Substitutions in a minibinder against a plant peroxiredoxin

Target, a peroxiredoxin from Pentapetalae: MPGLTIGDSVPNLEVETTHGVIKLHDYIDTWTILFSHPGDFTPVCTTELGKMAAHAPEFAKRGVKLLGLSCDDVSSHAEWVKDIEAYTPGCKVTYPIIADPQRELIKILNMVDPDEKDSSGHNVPSRALHIVGADKRIKLSFLYPASTGRNMDEVVRVLDSLERSSKNKIATPANWKPGEDVVISPSVSDKEAKKLFPQGFKTVDLPSNKGYLRFTNVDH

Starting minibinder, 67 residues: KRKFRSARDYARIYMREYKKWEREFRRKYGEDADADEDNPLLIKFLKEFNKEFEEKFGSFYYGKNYQ

Backbone model:
């Protein structure tokens, strides 16, 4: 079975976490970030989960829940949280962390780092992150190697992009930040666009004379 | 009820049954009926699917002490 990707439903597994046993579909009752880390008590992972905890207000205001995962057991996670919180003063790790001791969840969830092994020769989780909707489907994924720490500001930025595109027939252009113009979906005719975007839109003049590049603003 | 051999076995069977349900949902309610992830009808029937799945195949606990 290939690992899950964008558009796939997360199976309703019952899993062990630092907050007790959960069914994934009961926990994922809204937008949820499901993210893996290579191992407890390691440097990059500690900084990442610290930044995740520091960003908790930004996720909370967006109605987004957090769910961590590694192949370490629950006891390891609970002890490691003390290090994370000490490194990140004023922040608490309030989200559950899944234990995947048999490494089956990382295979299901496409979270295996093919180039990294633990001391016993077993694959470890990548620095993967799935943004999962209330429908339990993966909407967006980061698939990072062990060497590259994830940027939590970027996670917030792409959450904002997904929110706008879920509610409007638009996409965010390259390097988009909240507040900037978005592009109207090519599937939307100019007639439909006038109805959907009464605030107006601007069609860019291109050498092809094709009018597919249309900007509007959904934040103003 | 079937006893699952592993989390991957559960996931394989779950995804098989989910794909059947997904096709039937779209047949009954339209090909775009599940495009909105917040659609209350979609969420309601997904909960019903999960209940029916557990009734037919049983539940599966994945943790430190599972067999």
């Amino acid at each position: 079975m290939p690992g899950l990707t964008i558009g796939d439903s997360v199976p309703n597994l019952e899993v062990e976490t630092t907050h007790g046993v959960i069914k994934l579909h009961d926990y994922i009752d809204t937008w949820t970030i499901l993210f893996s880390h290579p191992g407890d008590f390691t440097p990059v992972c500690t900084t990442e989960l610290g930044k995740m905890a520091a960003h908790a207000p930004e996720f909370a205001k967006r109605g987004v829940k957090l769910l961590g995962l590694s192949c370490d057991d629950v006891s390891s996670h609970a002890e490691w949280v003390k290090d994370i919180e000490a490194y990140t003063p004023g922040c608490k790790v309030t989200y559950p962390i899944i234990a995947d001791p048999q490494r089956e969840l990382i295979k299901i969830l496409n979270m295996v780092d093919p180039d990294e092994k633990d001391s016993s020769g077993h694959n470890v989780p990548s620095r993967a992150l799935h943004i999962v909707g209330a429908d339990k489907r993966i909407k967006l994924s980061f698939l990072y190697p062990a060497s590259t720490g994830r940027n939590m500001d970027e996670v917030v930025r792409v959450l904002d992009s997904l929110e706008r595109s879920s509610k409007n027939k638009i996409a965010t252009p390259a390097n988009w930040k909240p507040g900037e113009d978005v592009v109207i979906s090519p599937s939307v005719s100019d007639k439909e666009a006038k109805k959907l975007f009464p605030q107006g839109f601007k069609t860019v003049d291109l050498p092809s004379n094709k009018g597919y590049l249309r900007f509007t603003n959904v934040d103003h | 009820k079937r006893k699952f051999r592993s989390a991957r076995d559960y996931a394989r069977i779950y995804m098989r049954e989910y794909k059947k349900w997904e096709r039937e949902f779209r047949r009954k309610y339209g090909e775009d009926a599940d495009a909105d992830e917040d659609n209350p009808l979609l969420i309601k029937f997904l909960k019903e699917f999960n209940k029916e799945f557990e009734e037919k195949f049983g539940s599966f606990y994945y943790g430190k002490n599972y067999q």

In the starting model, the binder's first helix ran from target Glu104 and Ile108, across Pro11 and Asn12, to Arg137. The following loop lay against target Trp31 and Asp135, and the second helix reached target His25 and Lys23. The binder's C-terminal loop paired with the target strand at Glu14 and set a tyrosine among target Asp100, Gln102, Glu104 and Leu105.

All structures and binding effects were computed rather than measured. Each variant was built on, and compared with, the best design up to that point, called the incumbent.

1. Asp36 to Ala, Phe60 to Trp and Tyr66 to His together gave a predicted loss. Binder Tyr66 had rested on target Gln102 and hydrogen-bonded to Glu104, whereas the shorter histidine held no lasting contact. Binder position 36 had no steady partner in either form, and position 60 only grazed the target. The missing tyrosine was thus the likeliest cause, although it was not tested alone.

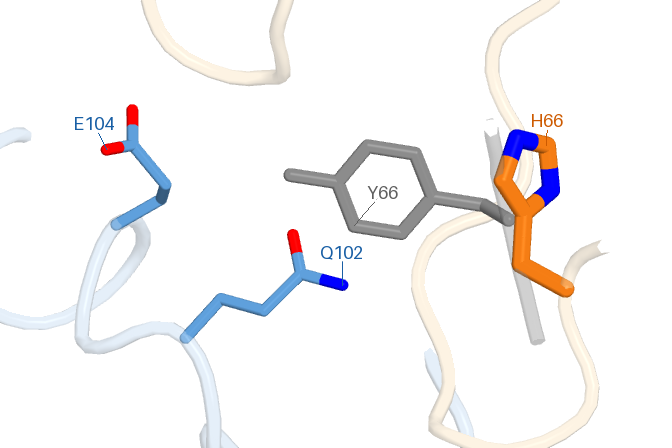
Binder Tyr66 to His beside target Gln102 and Glu104, with the old side chain in gray, the new one in orange and target residues in blue. These views use one predicted model apiece and draw its polar contacts as dashes; only those that persist from model to model count as bonds in the text.

2. Tyr14 to Gln, Asp38 to Trp and Glu54 to Gln were computed to be strongly unfavorable. In the incumbent, Tyr14 lay against target Pro11, Asn12 and His25, while binder Glu54 formed a salt bridge with target Lys23 and binder Asp38 was peripheral. The variant could not be placed reliably, so its contacts were unknown. Removing an aromatic face and a charge pair together may have left too little to anchor it.

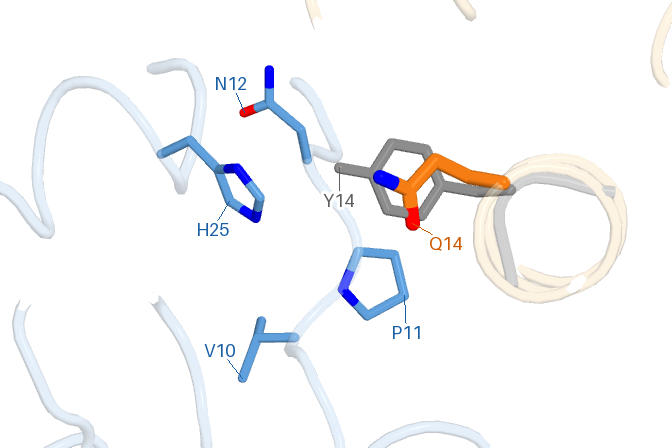
Binder Tyr14 to Gln, with the variant laid onto the incumbent's pose, near target Val10, Pro11, Asn12 and His25.

3. Tyr10 to Gln, Arg12 to Tyr and Glu37 to Asp yielded what was expected to be a much weaker binder. Binder Tyr10 had hydrogen-bonded to the backbone of target Asn12 and leaned on Leu13. Binder Glu37 had met target Trp31 and Asp135, while binder Arg12 only brushed target Met1. Again no trustworthy binding mode emerged, and the damage could not be divided among the substitutions.

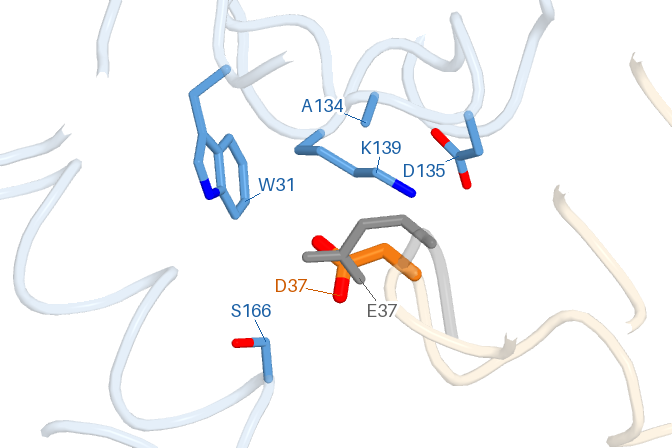
Binder Glu37 to Asp among target Trp31, Ala134, Asp135, Lys139 and Ser166.

4. Glu54 to Lys was predicted to be harmful. The salt bridge from the second helix to target Lys23 gave way to two positive charges close together. Replacing attraction with repulsion plausibly accounted for the result.

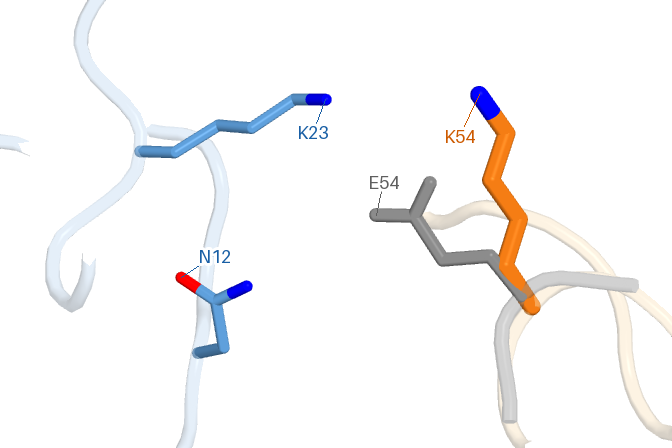
Binder Glu54 to Lys near target Asn12 and Lys23.

5. Glu54 to Asp was also a predicted loss. The salt bridge to target Lys23 survived, so negative charge alone was apparently not enough. Aspartate is one methylene shorter, and reaching the lysine may have shifted the binder. Consistent with that, contacts changed elsewhere: binder Ala11 left target Met1, and binder Met15 met target Leu4.

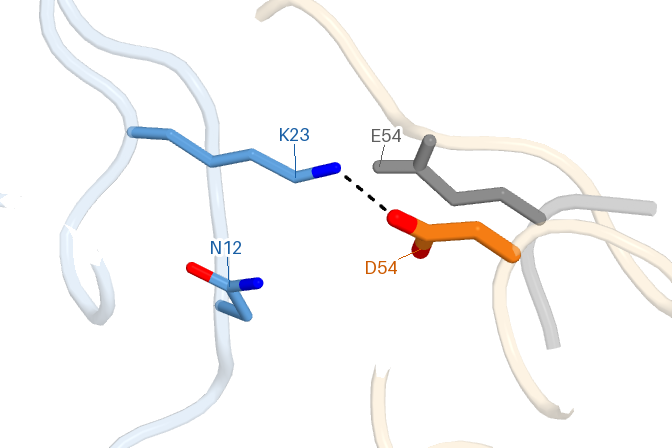
Binder Glu54 to Asp near target Asn12 and Lys23.

6. Arg26 to Glu was computed to be very unfavorable. This first-helix arginine sat close to target Arg137, so reversing its charge might have been expected to help. The glutamate found no steady partner, however, and binder Ala7 lost its packing against target Glu104. The contacts did not explain so large an effect.

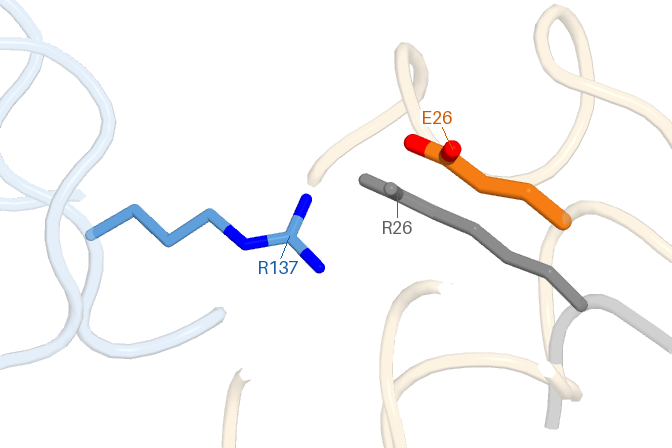
Binder Arg26 to Glu beside target Arg137.

7. Tyr61 to Ile was predicted to be helpful, and this variant became the incumbent. Both side chains, in the C-terminal loop, rested on target Glu14 and Val21. Neighboring binder Tyr62 gained contact with target Val15, though some packing was lost elsewhere. A β-branched residue favors an extended backbone, which may have suited a segment paired with a target strand.

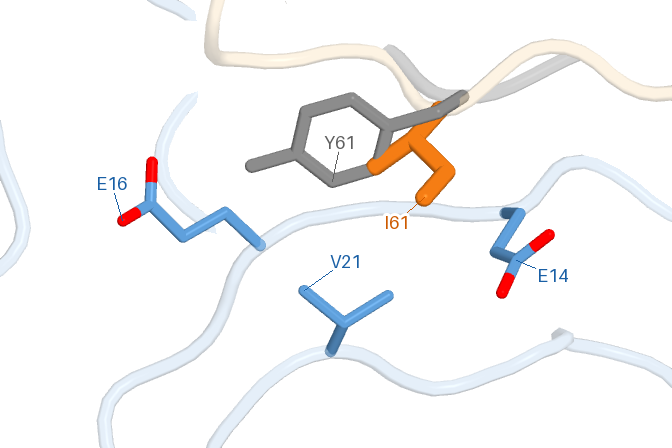
Binder Tyr61 to Ile against target Glu14, Glu16 and Val21.

8. Arg12 to Leu, Glu22 to Leu and Glu37 to Asp brought a large predicted loss. Leucine at binder position 22 gave up the salt bridge to target Arg137. Binder Asp37 gained a bridge to that arginine and kept one to target Lys139, but lost the glutamate's hydrogen bond and packing with target Trp31. Binder position 12 had little contact either way, so the other two substitutions were the more likely causes.

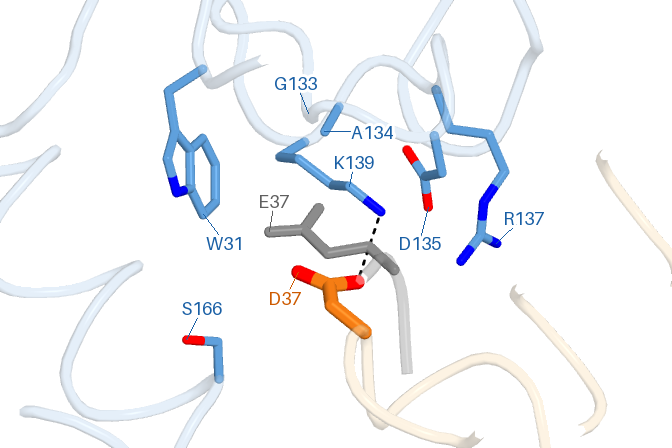
Binder Glu37 to Asp, with target residues including Trp31, Asp135, Arg137 and Lys139.

9. Tyr62 to Thr was predicted to be very harmful. The tyrosine ring had nestled among target Val15, Asp100, Pro101, Gln102, Glu104 and Leu105, and the residue had hydrogen-bonded to Asp100 and Gln102. Threonine kept the backbone pairing with target Glu14 and touched Leu13 and Leu105, but seemed too short to fill the site or reach those polar partners.

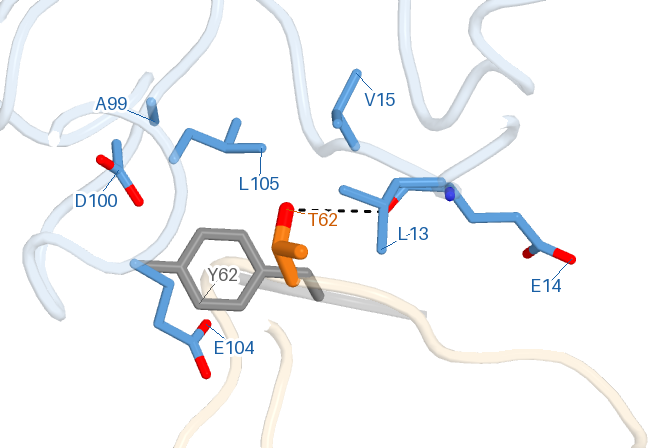
Binder Tyr62 to Thr, with target residues including Leu13, Glu14, Asp100 and Leu105.

10. Tyr14 to Trp gave a predicted gain and was carried forward alongside Ile61. In the incumbent, this first-helix tyrosine covered target Pro11 and Asn12. Tryptophan kept both and extended to target Ser9 and His25, while binder Met15 lost contact with that serine. The broader indole probably covered this stretch of surface more completely.

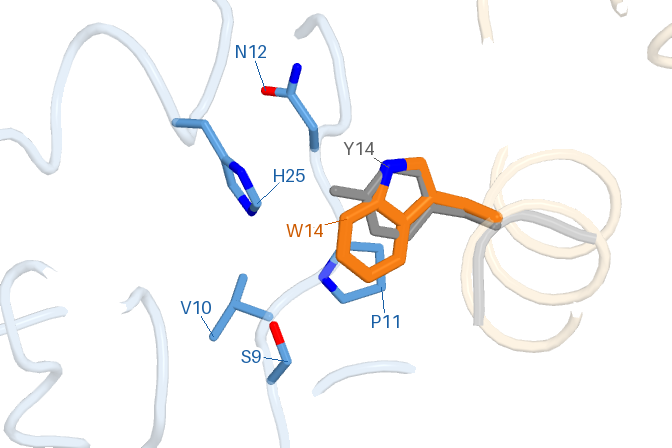
Binder Tyr14 to Trp against target Ser9, Val10, Pro11, Asn12 and His25.

11. Lys64 to Gln was predicted to be harmless but no improvement, so the incumbent stood. The lysine had formed a salt bridge with target Asp73 and a backbone hydrogen bond to target Glu16, whereas glutamine only skimmed Glu16. These loop contacts apparently added little, as is common for polar pairs that compete with water.

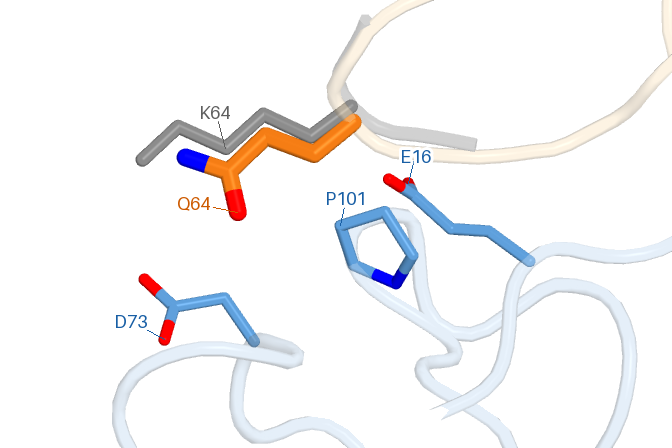
Binder Lys64 to Gln near target Glu16, Asp73 and Pro101.

12. With Tyr62 to Trp, the design was expected to be a far weaker binder. The indole still lay against target Asp100, Gln102, Glu104 and Leu105. It lacked the hydrogen bonds to the first two, however, and the backbone pairing with target Glu14 and Glu16 was gone. Together with the threonine variant, this suggested that the site depended on tyrosine's particular size and hydroxyl placement.

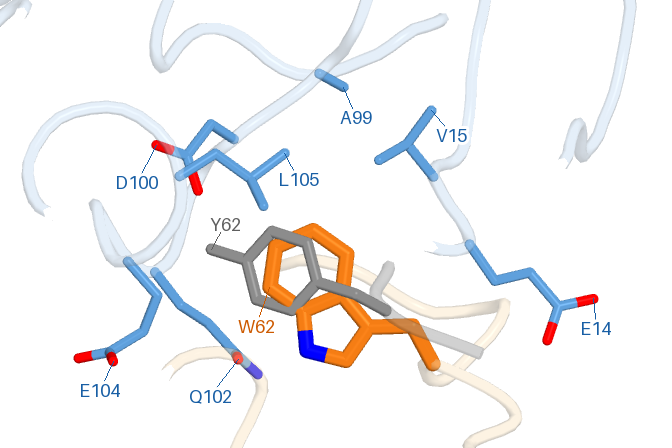
Binder Tyr62 to Trp, with target residues including Glu14, Asp100, Gln102, Glu104 and Leu105.

13. Tyr10 to Thr was computed to be strongly unfavorable. Threonine still touched target Leu13 but made no hydrogen bond to the backbone of target Asn12. Binder Arg8 also lost its backbone bond to target Glu104. Although both side chains carry a hydroxyl, tyrosine's reach was probably needed to fasten this end of the first helix.

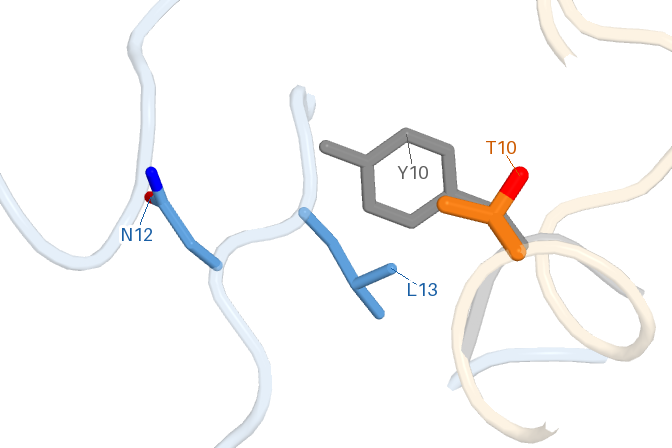
Binder Tyr10 to Thr beside target Asn12 and Leu13.

14. Arg8 to Ile, Glu37 to Pro and Leu42 to Phe were computed to be favorable, and all three entered the incumbent. Binder Ile8 removed a positive charge near target Lys107 and fitted against Glu104 as well as Ile108. Binder Pro37 gave up a salt bridge to target Lys139 and a hydrogen bond to Trp31, but sat against Trp31 and Ser166. It also removed a negative charge beside target Asp135 and paired with that residue's backbone. Binder Phe42 lay on target Asp135 and Arg137, where leucine had hardly reached. Less repulsion, fuller packing and a stiffer loop could each have contributed, but no substitution was tested separately.

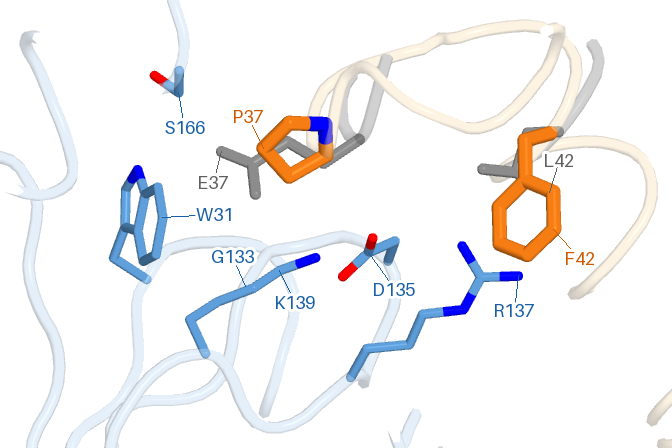
Binder Glu37 to Pro and Leu42 to Phe, with target residues including Trp31, Asp135, Arg137 and Ser166.

15. Ser6 to Arg produced a predicted loss. In the incumbent, this serine just before the first helix hydrogen-bonded to target Glu104. Arginine lay against the glutamate without forming a salt bridge, and binder Ile8 lost its packing there. The long side chain may have crowded a spot better suited to a short donor.

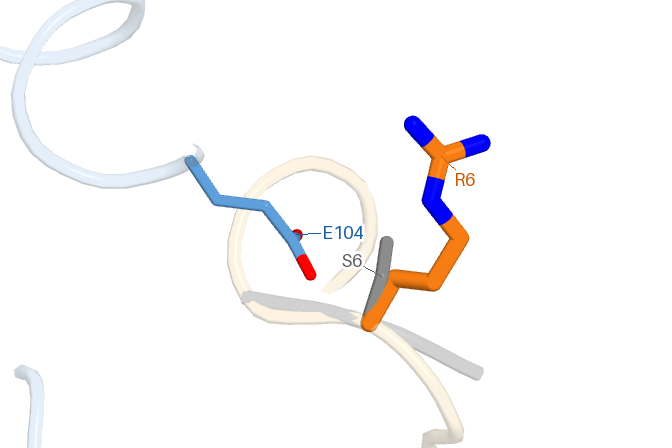
Binder Ser6 to Arg beside target Glu104.

16. Ser6 to Lys was likewise predicted to be harmful. The hydrogen bond to target Glu104 again became simple contact, and binder Ile8 again lost its packing on that residue. The two basic variants suggested that a well-placed hydroxyl mattered more here than an opposite charge.

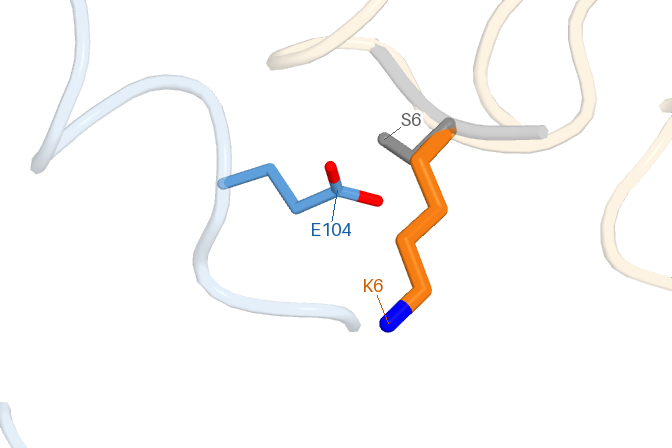
Binder Ser6 to Lys beside target Glu104.

The best design overall was variant 14, which was expected to be a much stronger binder than the start. It carried Arg8 to Ile, Tyr14 to Trp, Glu37 to Pro, Leu42 to Phe and Tyr61 to Ile.

Final sequence: KRKFRSAIDYARIWMREYKKWEREFRRKYGEDADADPDNPLFIKFLKEFNKEFEEKFGSFIYGKNYQ

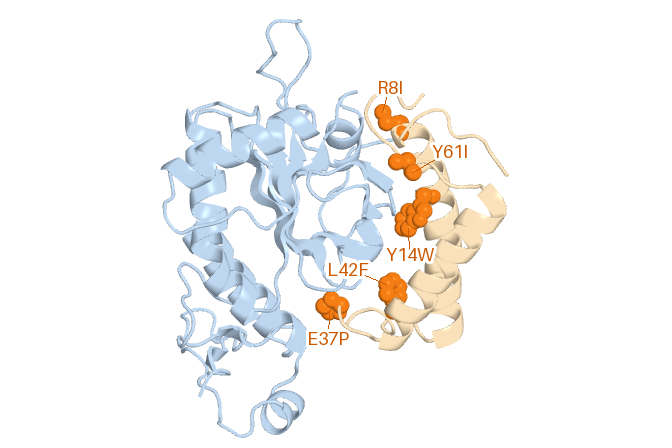
The whole final complex, with the target in pale blue, the binder in pale orange and side chains that differ from the start as orange spheres.

The predictions favored a binder anchored by three aromatic residues. Binder Tyr62 fitted the site around target Asp100 and Gln102, binder Tyr10 reached the backbone of target Asn12, and binder Trp14 spread over target Pro11 and its neighbors. Isoleucine was preferred to tyrosine at binder position 61, beside the target strand. Binder Ile8, Pro37 and Phe42 were favored as a set that added nonpolar packing and removed like-charge pairs.

Among polar residues, the predictions favored binder Ser6 at target Glu104 and binder Glu54 at target Lys23. They also supported keeping binder Arg26, for unclear reasons, and less certainly binder Glu22 at target Arg137, while binder position 64 tolerated glutamine. They argued against shrinking the aromatic anchors, enlarging Tyr62, shortening Glu54 or reversing its charge, and placing a long basic side chain at position 6.